# Editing a nanobody against a DUF429 protein

The target, a DUF429 domain-containing protein from Bacteroidota: MRVAGIDYGSKHAGTTVVAGFNGSSITLVQSAKKEDADLFILKWARQYHPAFIFLDAPLSLPGKYRYPDHYEDYFYRKADRALGAMSPMFLGGLSARAMQLAEQLRAMNIEVWEAYPAYLAKILELGPERYKKREEDIPAIRQQLEAHLPEGCCPERVSSWHQIDALLALITGLRYSRKEHLTFGQVEEGLIIV

The starting nanobody: QVQLVESGGGLVQAGGSLRLSCAASGFTSSNYMTHWYRQAPGKEREWVAAIMNISDITHYADSVKGRFTISRDNAKNTVYLQMNSLKPEDTAVYYCNVDEAIGKRGYEEYWGQGTQVTVSS

This is the structural model for those sequences.
């Protein structure tokens, strides 16, 4: 079963990373600067044909906008509050892009879930003093991730926190496939998988 | 350290007005949202209003729309809640709350100690 995790970045910054697992190996691919990150993901997905994608971005808005009688919060989903994730409304264009991208991927028969690598990093105890603090700590964090990936599959060259977060999103997908994941929020306004 | 200090509460007759202030210090950026919440005795804390500190985007709970106005003064690092046409049901402790953006899509939450508003009939 092919599973992917995506660290979703600014449209043209070259910081979007895809970590794909094909059942035997993990590959990391990254968008180039000035390349449209959304087209990069769609092209990759068309070639790789993942069954599941775990995307690090909001995939829905607060329930207030669709179900005003059942929700009161204009800014946060219940999943956001549970995980300390910033409001989809505050994130603005990132949320809009991610929602459109998820719709396009689902039209390709790909199941798309929202991941939150930062919270998974807490659950996996990667160390708040090292995780996303300094680039020199990336090798130590990469080594910790080996325990959460299939044996021998952790990429040897991991040089950015974007690549670490893509691997964490992939680990979310592997946890999901083993039914070891956590689910936050309500179906009607969106779930975050950890 | 981040600190939020509310002021401006007090006793007022129904139909009157008060202006609450939330003075903030210790933030490393202006990349945050400020909320007002209130809690009446025996009730759950309820959201009242919010403002994004970089923009003038504001939102209000239905119970206060048209009567309350949230605003900011970035030079003083202060958010205000102007409360007009006060009703006895507005009686509560009013809390300032800040959600400061951290990292890609996280936040850290801060609360003030609250200021009492009492509206007599």

The site combines the target's aromatic Y74, F75, Y76 and F90, a stretch from R81 to M86, and the acidic D7, D56 and E114. The binder's CDR1, CDR2 and framework meet the aromatics, while CDR3 reaches across to the acids. Numbering is sequential along each chain, not an antibody scheme.

All structures and outcomes here are computed, not measured. Each mutant is made from, and compared with, the best design so far: the incumbent.

## R105I/G106V

What happens with two branched, nonpolar residues in CDR3?

Result: The mutant ranks far lower, with no reliable pose. In the incumbent, R105 forms salt bridges with target D56 and E114, while G106 only grazes the surface. Isoleucine cannot pair with acids, but either replacement could be responsible.

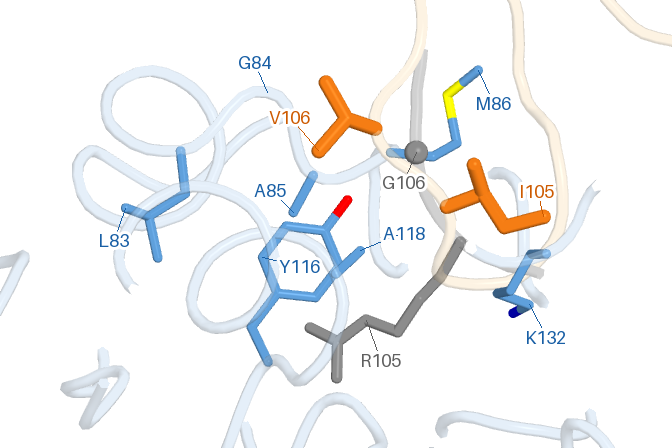
R105I/G106V laid onto the incumbent's pose near target M86 and Y116, with old side chains gray, new ones orange and target residues blue. Dashes in these pictures mark polar contacts in a single prediction; some don't hold up in repeat predictions, and the text doesn't count them.

## R105I

And R105I alone?

Result: It too falls far behind in the prediction and has no dependable pose. Besides its salt bridges, the arginine lies against target P58, L91 and Y116, so both charge and reach probably matter.

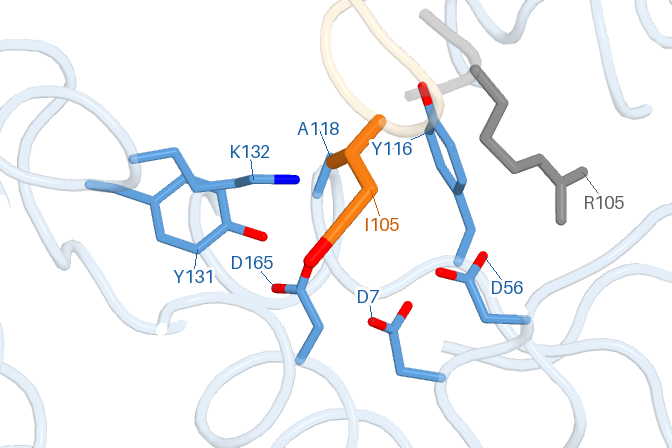
R105I with target D7, D56 and Y116.

## R105I/Y107I

What if CDR3's Y107 also becomes isoleucine?

Result: Again the ranking drops steeply, and placement is uncertain. The tyrosine had covered target Y76 and G84 through M86, and hydrogen-bonded to R81. R105I alone already does this much damage, so we learn little about Y107.

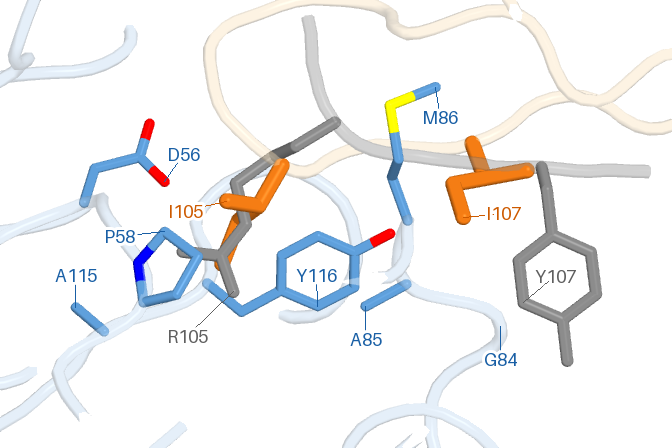
R105I/Y107I with target D56, G84, M86 and Y116.

## M52I/G106T

How do isoleucine in CDR2 and threonine in CDR3 fare?

Result: The modelled interaction gets stronger, making this the incumbent. I52 keeps methionine's contacts with target F75 and F90, though not M89 in this model. T106 hydrogen-bonds to target Y116, which glycine only brushed, and R105's backbone bonds to Y116 too. Better anchoring of the loop is plausible, but neither replacement is tested alone.

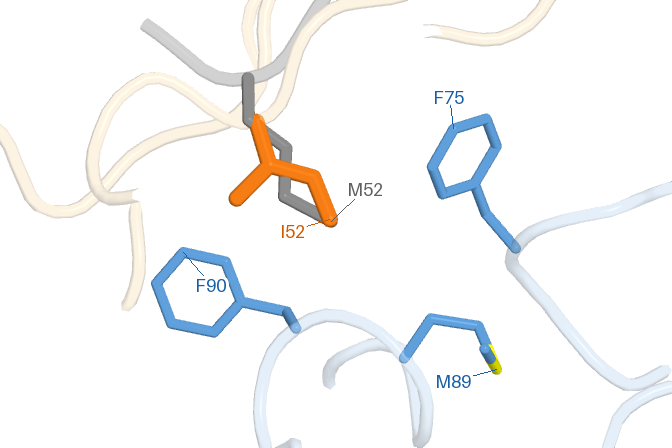
M52I with target F75, M89 and F90.

## D99G/T106N/Y107R

What does reworking the polar residues of CDR3 do?

Result: This mutant ranks much lower. G99 loses aspartate's salt bridge to target R81 and hydrogen bond to Y76. N106 still bonds to Y116. R107 keeps tyrosine's packing but trades the R81 bond for bonds to the target backbone. Removing an acid and adding a base near R81 probably both hurt.

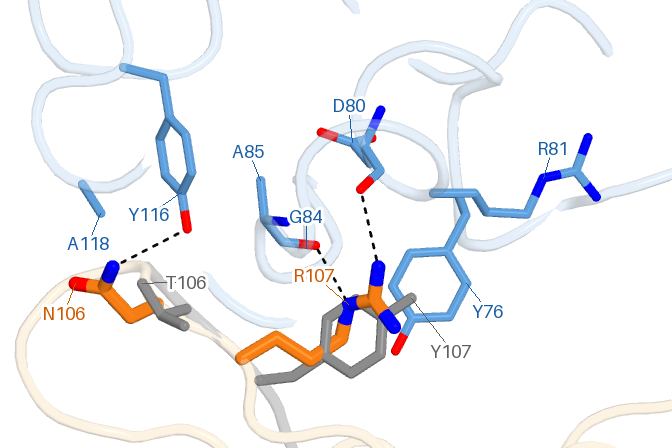
Y107R and T106N with target Y76, R81, G84 and Y116.

## D99R/R105S/E109L

Can CDR3's charges be rearranged?

Result: The design lands far behind in the prediction, without a trustworthy pose. R99 puts a positive charge where aspartate paired with target R81, and serine lacks R105's charge and length. E109 had scarcely met R81, making it the least likely cause.

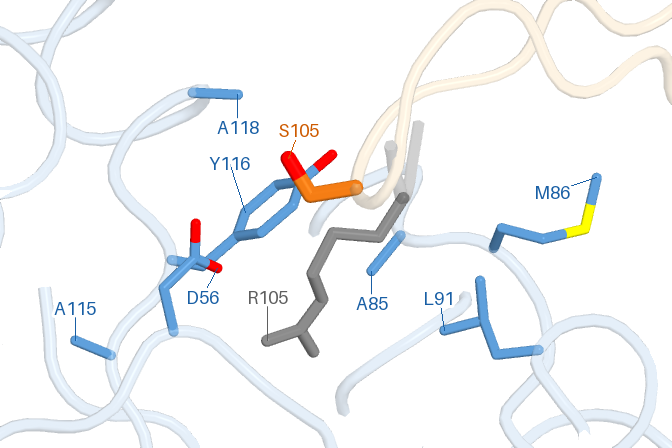
R105S laid onto the incumbent's pose near target D56, L91 and Y116.

## K104R/T106Y/E109Y

What about larger side chains along CDR3?

Result: The mutant ranks far lower, and no convincing pose emerges. K104 had paired with target D7 and D56, T106 bonded to Y116, and E109 was peripheral. Crowding is possible, but the cause remains unresolved.

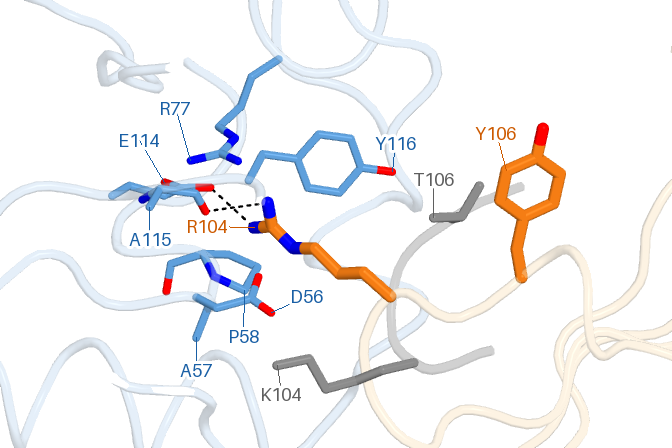
K104R/T106Y with target D56, E114 and Y116.

## E100K

Does reversing a charge at the interface's edge matter?

Result: E100K comes out ahead in the prediction and becomes the incumbent. Both side chains at this CDR3 position merely skim target M86, and binder M33 loses a contact with target S87. The contacts don't explain the gain.

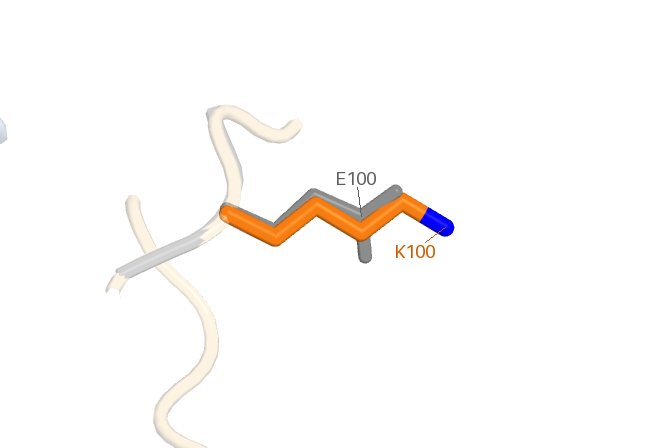
E100K, with no target residue close enough to draw.

## I57V/T106I/Y107F

What follows from trimming CDR2's I57 and removing two CDR3 hydroxyls?

Result: The modelled interaction gets weaker. Position 57 still only grazes target F75. I106 rests on target A118 instead of bonding to Y116. F107 keeps the ring's packing but loses the bonds to R81 and G84, and binder D99's salt bridge disappears. Packing seems a poor substitute for these polar links.

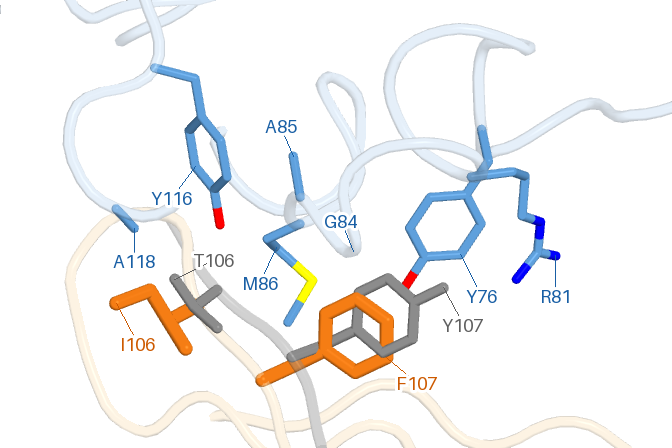
Y107F and T106I with target R81, Y116 and A118.

## N53S

How does a smaller polar residue in CDR2 do?

Result: It ranks lower. Neither asparagine nor serine consistently touches the target, and binder D99 even gains packing on target Y76, so the contacts offer no explanation.

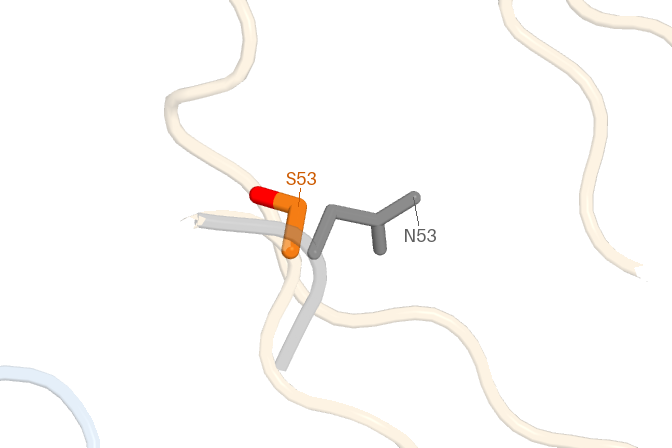
N53S, with no target residue near enough to show.

## Y32D

Can an acid stand in for a CDR1 tyrosine?

Result: Y32D falls behind in the prediction. Either residue makes only glancing contact with target F90, leaving the cause unclear. The ring might support the binder's own loop.

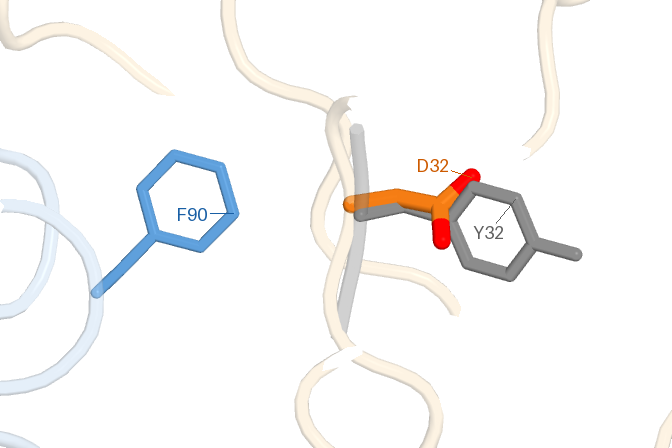
Y32D beside target F90.

## A50P/K104R/Y107K

What about a CDR2 proline with two basic replacements in CDR3?

Result: The modelled interaction gets much weaker. P50 sits on target F75 as alanine did. R104 keeps the D7 salt bridge but leaves D56, reaching T15 and H162. K107 loses tyrosine's contact with Y76 and brings a like charge beside R81, whose bridge to binder D99 vanishes. Repulsion may contribute, though no replacement is isolated.

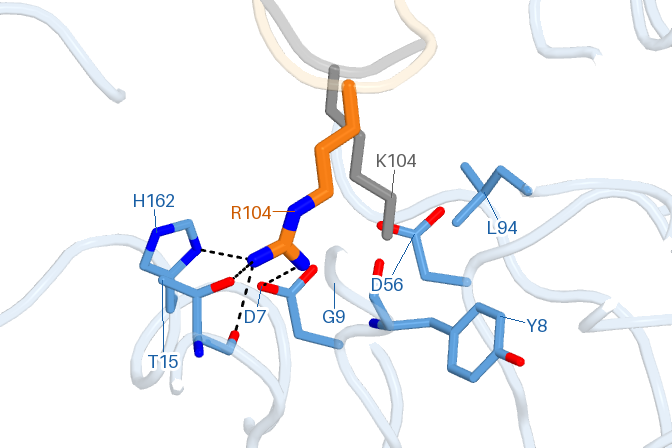
K104R with target D7, T15, D56 and H162.

## R105K

Is lysine equivalent to arginine here?

Result: The mutant ranks lower. K105 keeps a salt bridge to target D56 but gives up E114 and the packing on P58, L91 and Y116. It pairs with D7 instead, while binder K104 loses that partner. Charge apparently preserves a pose, but arginine's broad, flat tip seems to fit better.

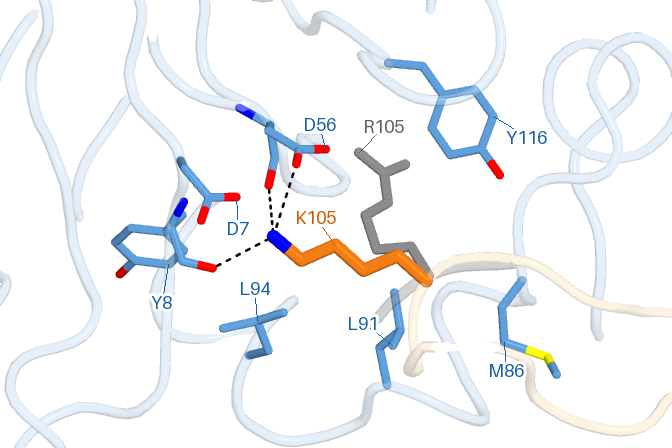
R105K with target D7, Y8, D56 and Y116.

## R105H/Y107P

How does CDR3 take histidine and proline?

Result: It ends up far behind in the prediction, with no credible pose. Short, mostly neutral histidine is unlikely to reproduce R105's salt bridges. Proline lacks Y107's aromatic ring and the backbone NH that could bond to target G84.

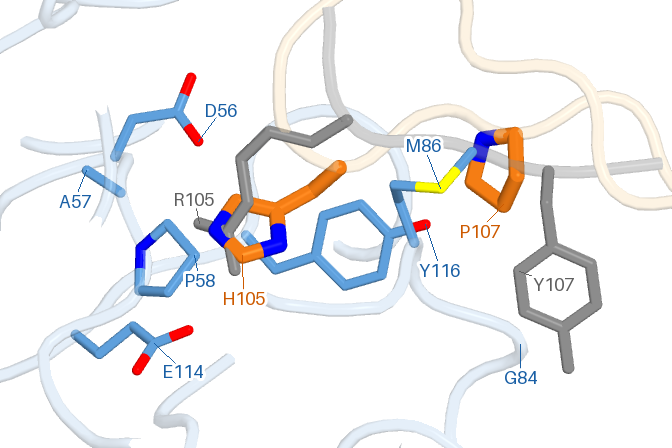
R105H/Y107P with target D56, G84 and E114.

## M33L/A101L/E109G

What do leucines in CDR1 and CDR3 do, together with a glycine at 109?

Result: The mutant ranks higher and takes over as incumbent. L33 keeps target F75 and Y76 but lets go of F90. L101 retains alanine's F90 contact and adds M86. Position 109 has no lasting contact before or after, and R105 loses its backbone bond to Y116. Fuller nonpolar packing at 101 may help, but the credit belongs to the set.

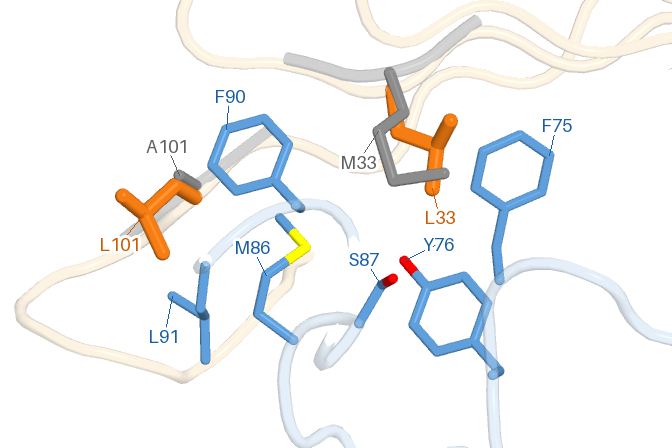
M33L and A101L with target F75, Y76, M86 and F90.

## L33F

Does an aromatic ring suit position 33?

Result: The modelled interaction weakens. F33 adds target S87 and F90 to leucine's contacts, but binder I52 loses F75 and M89, and binder H59 loses its hydrogen bond to target Y65. The ring may gain its contacts by crowding CDR2.

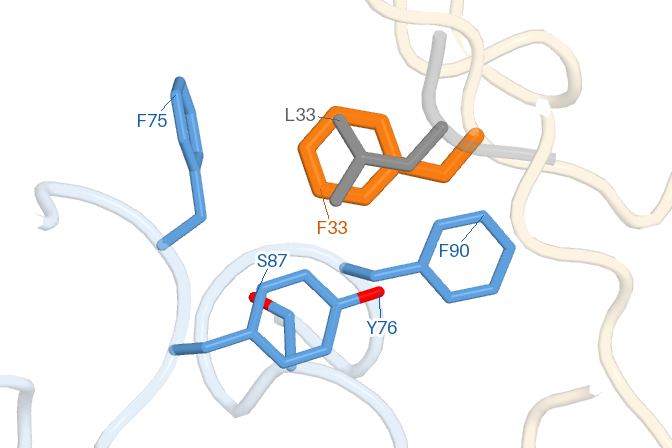
L33F with target F75, Y76, S87 and F90.

## The final design

The best design carries M33L/M52I/E100K/A101L/G106T/E109G. It ranks far above the start, with a confidently predicted interface.

Its sequence: QVQLVESGGGLVQAGGSLRLSCAASGFTSSNYLTHWYRQAPGKEREWVAAIINISDITHYADSVKGRFTISRDNAKNTVYLQMNSLKPEDTAVYYCNVDKLIGKRTYEGYWGQGTQVTVSS

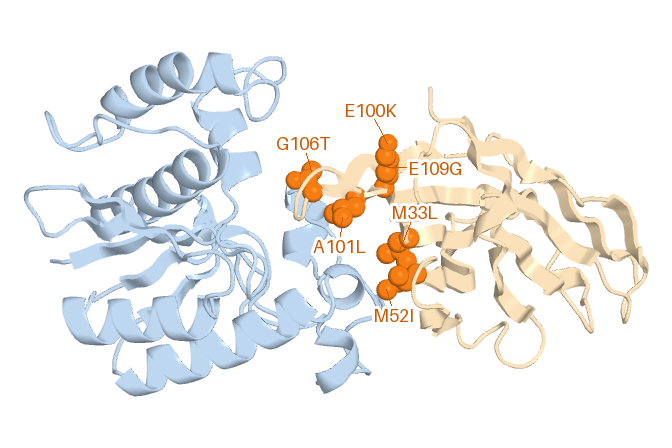
The final complex, target pale blue and binder pale orange, with changed side chains as orange spheres.

## What this target wants

The predictions favor arginine at binder position 105, pairing with target D56 and E114, beside K104 facing D7. This is the clearest preference, since even lysine ranks lower at 105.

Around target R81, they favor an acid at 99 and tyrosine at 107, with no added positive charge. Threonine at 106 offers a small hydrogen-bonding partner for target Y116. These preferences rest on combined replacements and are less certain.

Over target F75, Y76, M86 and F90, the favored surface is aliphatic: binder L33, A50, I52 and L101, with W47 and H59 covering target Y74. Avoid phenylalanine at 33. Finally, the predictions prefer keeping binder Y32 and N53 and placing lysine at 100, although all three have little contact with the target.